Researcher: The target is the Knr4/Smi1-like domain-containing protein from Filimonas zeae.

Target sequence: MSNYKYMKFLLEYKEYAGIDDTISDAELVKLEAKWGVQFPVAYREVFMILGKHYAFEIGGENSYSYPDFGGMRNEAKEIVAVAGVDIQVGRNDFVFCCTEDIEAFWFLKLNKGDNPPVYFFQNGNEDYTMVASSFSAFVKMQSWYQYFLKTKDRG

Starting minibinder sequence: DFREEAFRELLKVANSDLSFTEEFEIAREIIGKFKGDNGIDEDDAFGFFVRFFRSGFPFLLRRLR

Co-folded model of the target and the binder:
């Protein structure tokens, strides 16, 4: 019996990856209170299924992610400031992944529903862009690559 | 161009309600067509599309020469 609306596909992925960790709803509520944010439902589901392994499996090797949201937000603001563009990391912009290597960050807009689009900004661009129509689509495409790597026949 | 078409097809699959493995196999087929059109192997093509979704299309094109 599954309560997941957006990330059910990760249950199958989790078995292949051998992940047996989870983050409870109570722990997520504590994180929300600590950072003053209400996580979209789709975002919560990733942590409930993959636990603390989200950063490794989905967020990528080049990035900071859970649980240093404050650090990521500060880094994103610095990237925008260095770029000198007319955009801001506002109160609805939730940064979930960033990297210094290419001076970039990915974010959700908290006012765009329970499974919001994924946006991306990189220094050198004039504006941010939408790189996935929903957070679940973004995570799913990342998981296809990880699944391919774990299942391809290397001999 | 071909990359834009492949991206749109991958996004359609990602928004489907098929099982994970069914979606993955369709995604592999789509990426396989891209490999044939661009002379790159499946690992690089799949990684290219994943990085494209994460980093935006123009950046990936400049990095993947």
């Amino acid at each position: 019996m599954s309560n997941y609306k957006y990330m059910k596909f990760l249950l199958e992925y989790k078995e292949y990856a051998g992940i047996d960790d989870t983050i409870s709803d109570a722990e997520l509520v504590k994180l929300e209170a600590k950072w003053g944010v209400q996580f979209p439902v789709a975002y919560r589901e990733v942590f409930m299924i993959l636990g603390k392994h989200y950063a490794f499996e989905i967020g990528g090797e080049n990035s900071y992610s859970y649980p240093d949201f404050g650090g990521m937000r500060n880094e994103a603001k610095e990237i925008v400031a260095v770029a000198g563009v007319d955009i801001q990391v506002g109160r609805n912009d939730f940064v979930f992944c960033c990297t210094e290597d290419i001076e970039a960050f990915w974010f959700l807009k908290l006012n765009k529903g329970d499974n919001p689009p994924v946006y991306f900004f990189q220094n050198g661009n004039e504006d941010y862009t939408m790189v996935a129509s929903s957070f679940s689509a973004f995570v799913k495409m990342q998981s296809w690559y990880q699944y391919f790597l774990k299942t391809k026949d290397r001999g | 161009d071909f990359r834009e078409e492949a991206f749109r097809e991958l996004l359609k699959v990602a928004n489907s309600d098929l099982s994970f493995t069914e979606e993955f196999e369709i995604a592999r087929e789509i990426i396989g067509k891209f490999k044939g059109d661009n002379g790159i192997d499946e690992d690089d093509a799949f990684g290219f599309f994943v990085r494209f979704f994460r980093s935006g299309f123009p950046f990936l094109l400049r990095r993947l020469r």

None of these binders has been made or assayed; structures and outcomes alike are predictions.

Is the Asp43Ser version of the binder better than our baseline, the starting design?

Modeller: No, they're predicted to be on par, so Asp43 stays. This loop residue lies against the target's Phe148 and forms a salt bridge with its Lys152. Serine lacks that charge, but its placement is too uncertain to interpret.

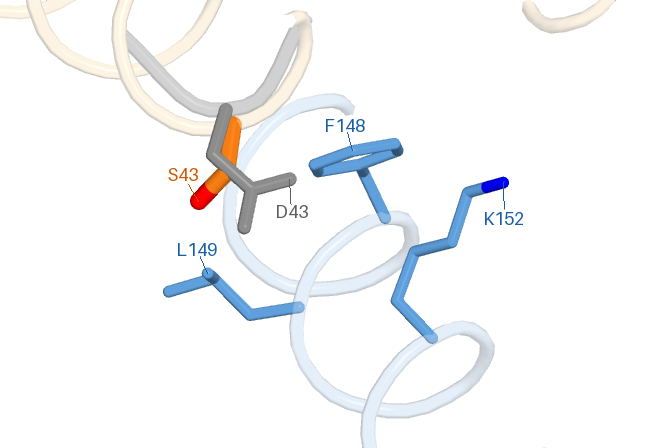
Asp43Ser, with the old side chain gray, the new one orange, and target Phe148, Leu149 and Lys152 blue. Here and below, any dashes link polar atoms that lie close in one sampled model; only those that persist from model to model count as bonds in the text.

Researcher: What's the likely effect of Val50Pro with Phe59Leu?

Modeller: No real change in predicted binding, so neither is kept. Val50 in binder helix 3 touches target Tyr145, and loop residue Phe59 touches target Ile102. Proline usually strains a helix, but there is no reliable pose to explain the tolerance.

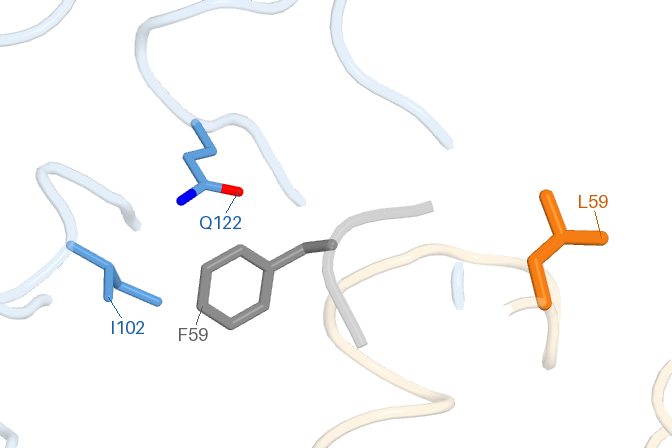
Phe59Leu, overlaid on the earlier pose, beside target Ile102 and Gln122.

Researcher: Would Phe24His with Phe46Met tighten or loosen the grip on the target?

Modeller: Loosen it, by prediction, so both are dropped. Phe24 in binder helix 2 meets target Trp144, Tyr147 and Phe148; Phe46 in helix 3 meets target Trp144, Tyr145 and Phe148. Polar histidine may suit this aromatic patch poorly, but the new pose is uncertain and either mutation could be responsible.

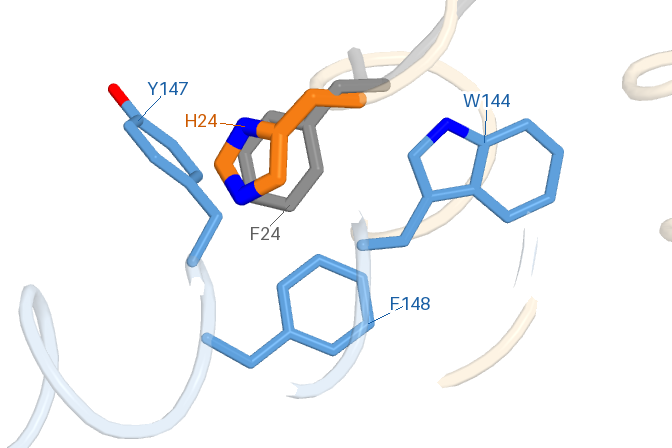
Phe24His beside target Trp144, Tyr147 and Phe148.

Researcher: What is the expected affinity change for Phe46Asp with Arg65Phe?

Modeller: A predicted increase, making this the baseline. Asp46 retains only target Phe148, and loop position 65 has no lasting contact before or after. The binder shifts: its Phe49 and Val50 reach target Phe148 as its Glu42 leaves, and its Phe53 reaches target Tyr145. That repacking may explain the gain, though neither mutation can be credited alone.

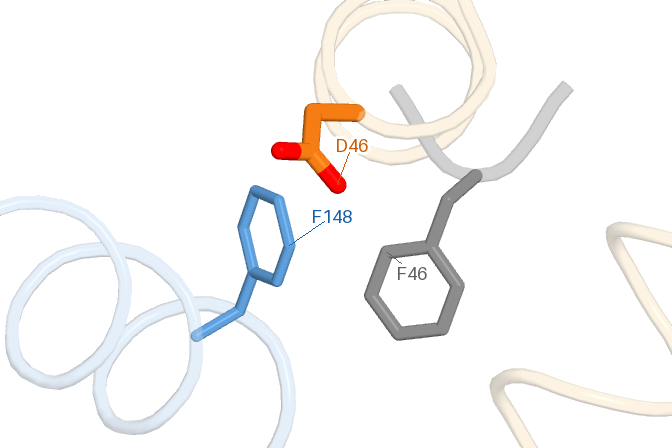
Phe46Asp beside target Phe148, with the old binder overlaid on the new pose.

Researcher: Is the Phe59Met design a better binder than the baseline?

Modeller: No, they're computed to be level, so Phe59 stays. Its ring touches target Ile102 and Phe120, while methionine keeps only Ile102. Binder Thr21 gains target Tyr16, perhaps compensating.

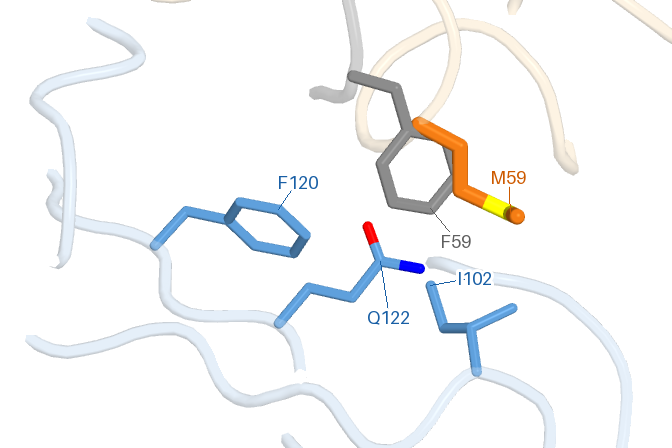
Phe59Met near target Ile102, Phe120 and Gln122.

Researcher: What's the likely effect of Leu10Trp with Phe65Tyr?

Modeller: A predicted loss in binding, so neither carries forward. Leu10 in binder helix 1 rests on target Trp144, while Phe65 has no regular partner. A tryptophan might crowd that spot, but the pose is unresolved and the two effects can't be separated.

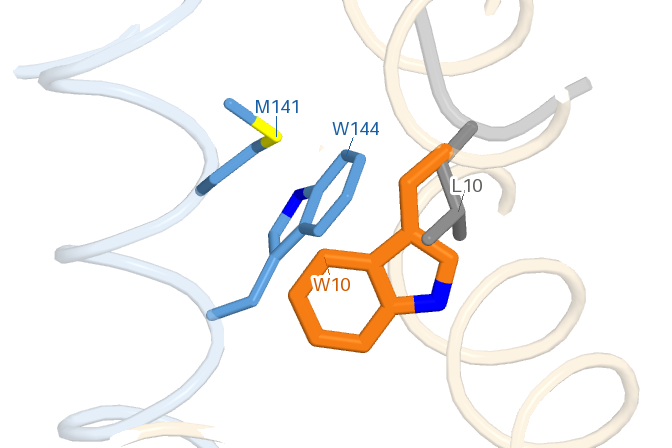
Leu10Trp beside target Met141 and Trp144.

Researcher: Would Phe57Tyr tighten or loosen the grip?

Modeller: Neither, the prediction suggests, and Phe57 stays. This loop residue touches target Met141. Tyrosine also reaches target Phe138 and Gln142, and binder Thr21 meets target Tyr16, yet the added contacts bring no evident benefit.

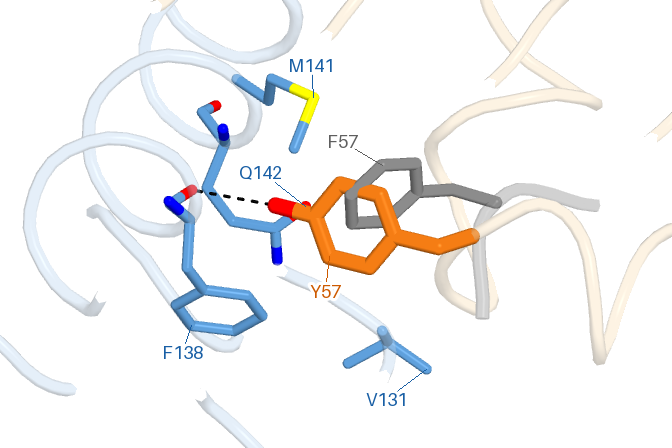
Phe57Tyr among target Val131, Phe138, Met141 and Gln142.

Researcher: What affinity change is expected for Val50Asp with Arg54Lys?

Modeller: A computed increase, and both join the baseline. In helix 3, Val50 lies against target Tyr145 and Phe148; aspartate keeps Phe148 and hydrogen-bonds to Tyr145. Binder Arg54 rests on that tyrosine, whereas lysine only grazes it. Binder Phe59 also gains target Phe138 and Gln142. The hydrogen bond plausibly helps, but the mutations come together.

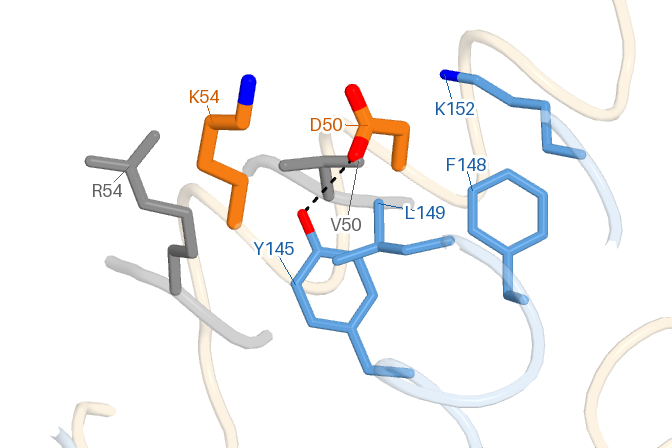
Val50Asp and Arg54Lys near target Tyr145, Phe148, Leu149 and Lys152.

Researcher: Does Asp46Pro with Lys54Asp make a better binder than the baseline?

Modeller: No, a far poorer one by prediction, so both are discarded. Asp46 touches target Phe148, and Lys54 brushes target Tyr145. Proline could distort helix 3, or the charge reversal could be unfavorable; no dependable pose settles it.

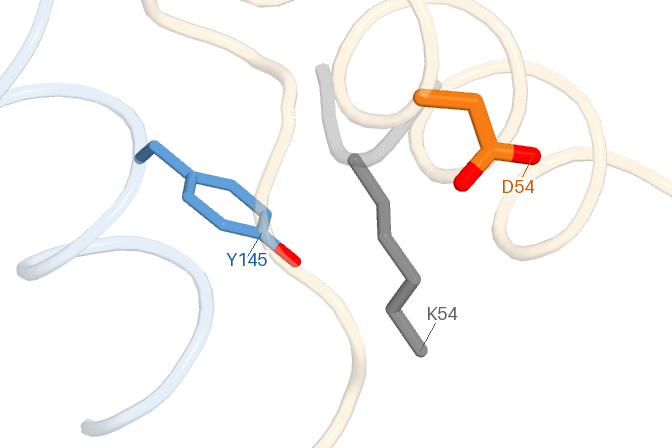
Lys54Asp, overlaid on the earlier pose, near target Tyr145.

Researcher: What's the likely effect of Thr21Ile?

Modeller: A gain in predicted binding, so it enters the baseline. Thr21 in helix 2 skims target Glu12 and Tyr16, while isoleucine settles against target Tyr16 and Tyr147, whose rings probably prefer a nonpolar neighbor. Binder Phe49 gains target Tyr145, and binder Phe59 trades target Phe138 and Gln142 for Phe120 and Val131.

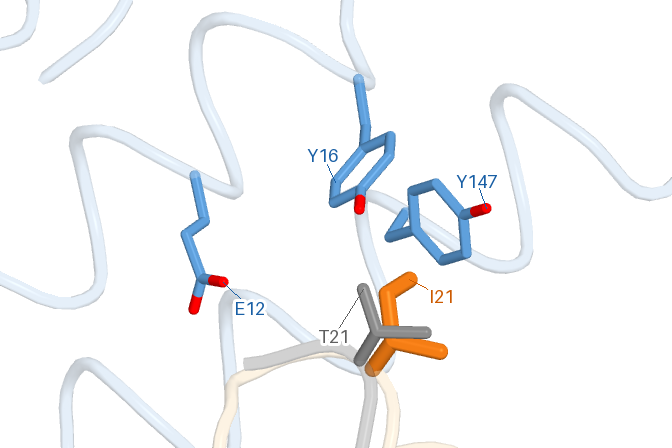
Thr21Ile beside target Glu12, Tyr16 and Tyr147.

Researcher: Would Phe57Leu tighten or loosen the hold?

Modeller: Neither, as modelled, so the baseline stands. Phe57 now touches target Phe138, Met141 and Gln142; leucine just reaches target Val131. Binder Phe59 and Arg63 lose target Val131 and Gln122 respectively, so these loop contacts seem to contribute little.

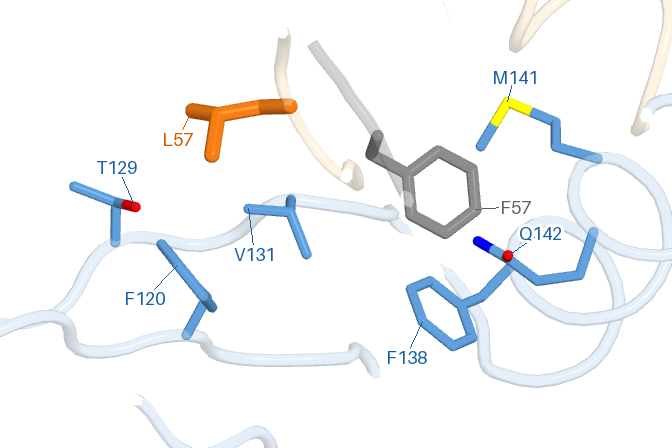
Phe57Leu near target Val131, Phe138, Met141 and Gln142.

Researcher: What is the expected affinity change for Asp46Tyr?

Modeller: A large predicted decrease, so Asp46 stays. Tyrosine keeps target Phe148 and adds Leu149, but the binder moves. Its Lys54 gains target Ile58, while its Phe7, Leu10 and Asp50 lose target Met141, Trp144 and Phe148 respectively. A bulky ring here appears to disrupt the wider fit.

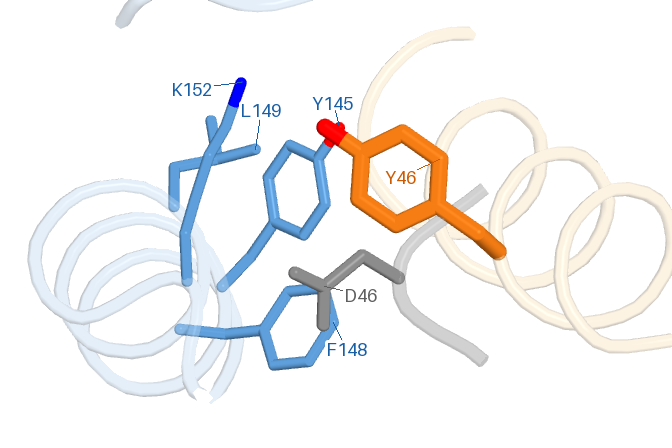
Asp46Tyr near target Phe148 and Leu149, with the old binder overlaid on the new pose.

Researcher: Is the Asp50Asn design better than the baseline?

Modeller: No, it's predicted to bind more poorly, and Asp50 stays. Both side chains hydrogen-bond to target Tyr145 and touch Phe148, but neutral asparagine loses the salt bridge that aspartate now makes with target Lys152. That suggests the charge matters, although other contacts change too: binder Phe49 leaves target Tyr145, and the binder's terminal loop swaps partners.

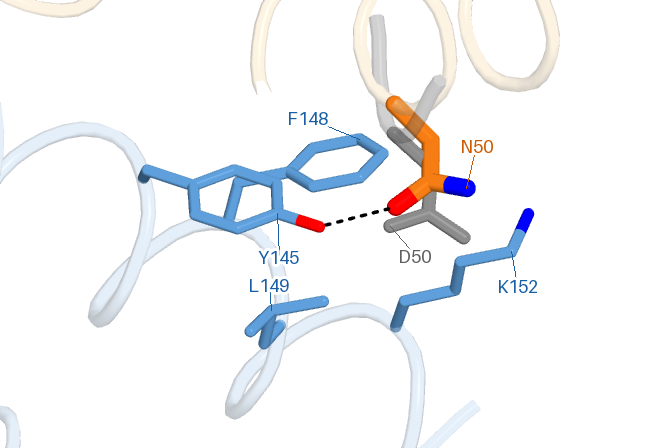
Asp50Asn beside target Tyr145, Phe148, Leu149 and Lys152.

Researcher: What's the likely effect of Phe59Leu alone?

Modeller: No real change in computed binding, so it isn't kept. Phe59 lies against target Trp106, Phe120 and Val131. Leucine merely brushes target Gln122, which binder Arg63 loses. As with methionine, the ring seems dispensable.

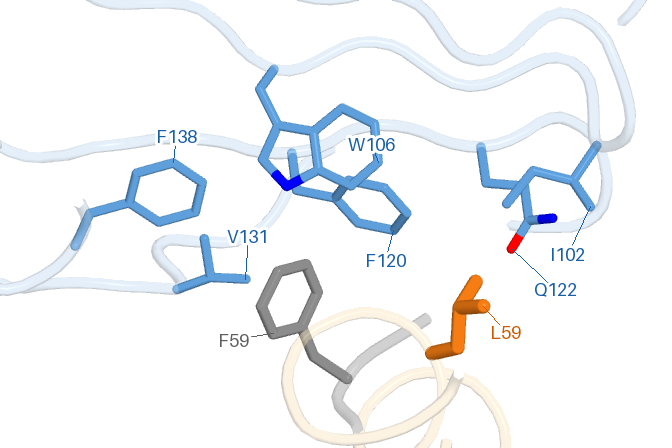
Phe59Leu near target Trp106, Phe120, Gln122 and Val131.

Researcher: Would Glu23Gly tighten or loosen the grip?

Modeller: Tighten it, by prediction, giving a new baseline. Glu23 in helix 2 touches target Trp144 and Lys140, forming a salt bridge with the lysine; glycine hardly reaches Trp144. The binder shifts, its Asn15 hydrogen-bonding to target Ser133 and Ser134 and its Phe20 gaining a backbone hydrogen bond with target Trp144. Some packing goes, including binder Leu10 against that tryptophan. Removing the side chain may allow a fit worth more than the salt bridge.

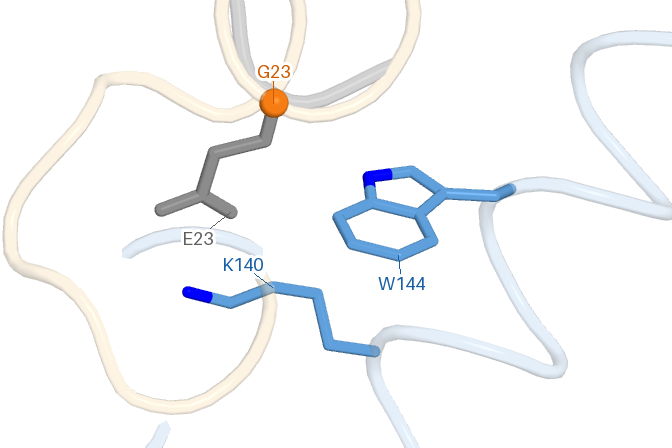
Glu23Gly beside target Lys140 and Trp144.

Researcher: What affinity change is expected for Phe49Tyr with Phe53Pro?

Modeller: A steep computed decrease, so neither is kept. In helix 3, position 49 loses target Phe148, and position 53 exchanges target Met141 and Tyr145 for faint contact with Phe120 and Gln122. The pose changes, taking binder Asp46 and Asp50 off their partners. Proline may bend the helix, but the tyrosine could also contribute.

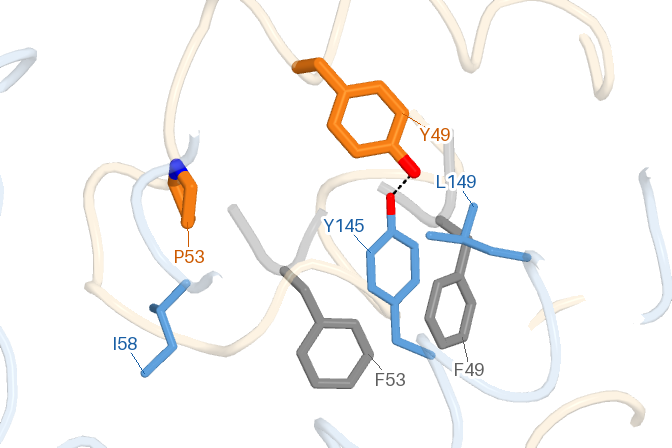
Phe53Pro and Phe49Tyr near target Ile58, Tyr145 and Leu149, with the old binder overlaid on the new pose.

Researcher: Is the Phe57Val design a better binder than the baseline?

Modeller: No, they're predicted to be comparable, so Phe57 remains. Valine gives up target Phe138 and Met141 and only grazes Gln142, while binder Leu10 gains target Met141. Side-chain size at 57 again seems unimportant.

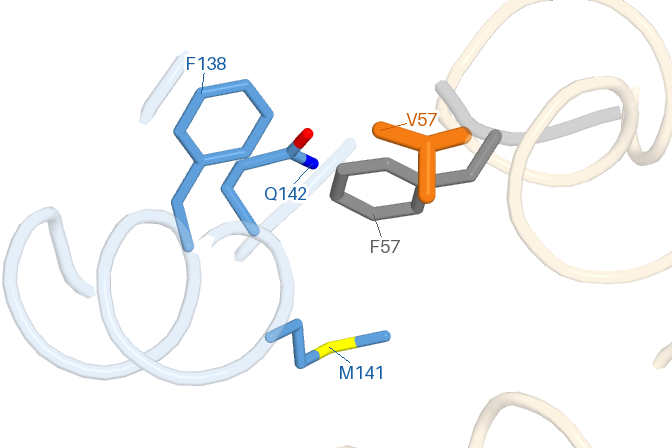
Phe57Val near target Phe138, Met141 and Gln142.

Researcher: What's the likely effect of Phe49Tyr with Lys54Leu?

Modeller: A large loss in predicted binding, so the baseline holds. Leucine contacts target Tyr145 more fully than lysine, but position 49 again loses target Phe148. The binder shifts, and its Asp46, Asp50 and Phe53 each lose an interaction. Both designs with Phe49Tyr fare badly, casting suspicion on the added hydroxyl, though neither isolates it.

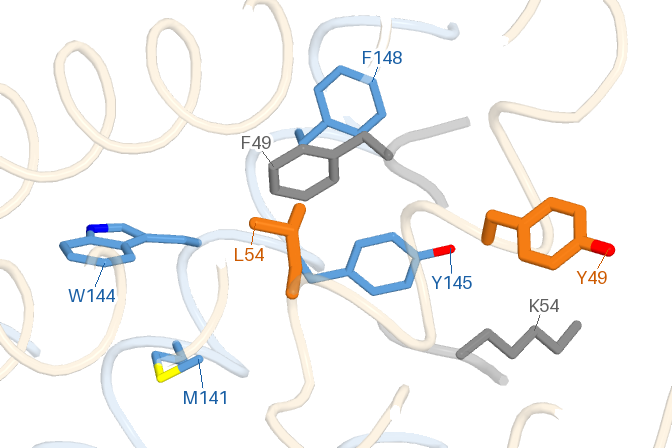
Lys54Leu and Phe49Tyr near target Tyr145 and Phe148, with the old binder overlaid on the new pose.

Researcher: Would Phe20Leu tighten or loosen the grip?

Modeller: Tighten it, as modelled, and it becomes the baseline. At this helix 2 position, leucine loses target Tyr147 but keeps Phe9, Glu12, Tyr13, Ser143, Trp144 and the backbone hydrogen bonds. The binder moves, its Ser16 and Leu18 gaining backbone hydrogen bonds with target Lys140 while its Phe53 and Phe57 leave target Met141. The smaller side chain may let the neighboring backbone sit closer.

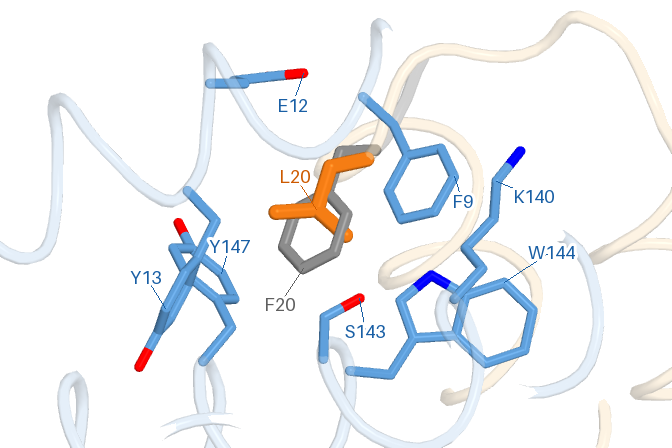
Phe20Leu among target Phe9, Glu12, Tyr13, Lys140, Ser143, Trp144 and Tyr147.

Researcher: Which design is best overall?

Modeller: That one, which carries Phe20Leu, Thr21Ile, Glu23Gly, Phe46Asp, Val50Asp, Arg54Lys and Arg65Phe. It is predicted to bind far better than the start, with a confidently modelled interface.

Final sequence: DFREEAFRELLKVANSDLSLIEGFEIAREIIGKFKGDNGIDEDDADGFFDRFFKSGFPFLLRRLF

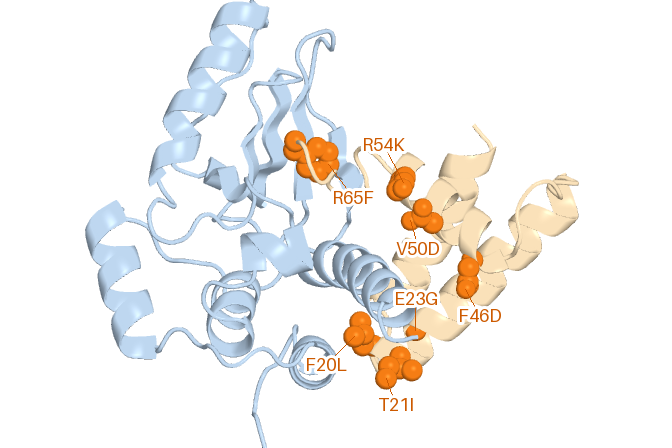
The final complex, with the target pale blue, the binder pale orange and side chains that differ from the start as orange spheres.

Researcher: What does this target want from a binder?

Modeller: The predictions favor nonpolar cover for the target helix bearing Met141, Trp144, Tyr145, Tyr147 and Phe148. On the binder, that means leucine at 20, isoleucine at 21 and probably phenylalanines at 24, 49 and 53, supported by helix 1. They also favor glycine at binder position 23, aspartate over tyrosine at 46, and a negatively charged hydrogen-bond acceptor at 50. Hydrogen bonds to target Ser133, Ser134 and Lys140 accompany the preferred pose.

Binder positions 57 and 59 tolerate the substitutions tried, though their loop repacks in the final design. The predictions argue against a bulky ring at 46 or a neutral amide at 50 and, on paired mutations only, against tryptophan at 10, histidine at 24, tyrosine at 49, and proline at 46 or 53.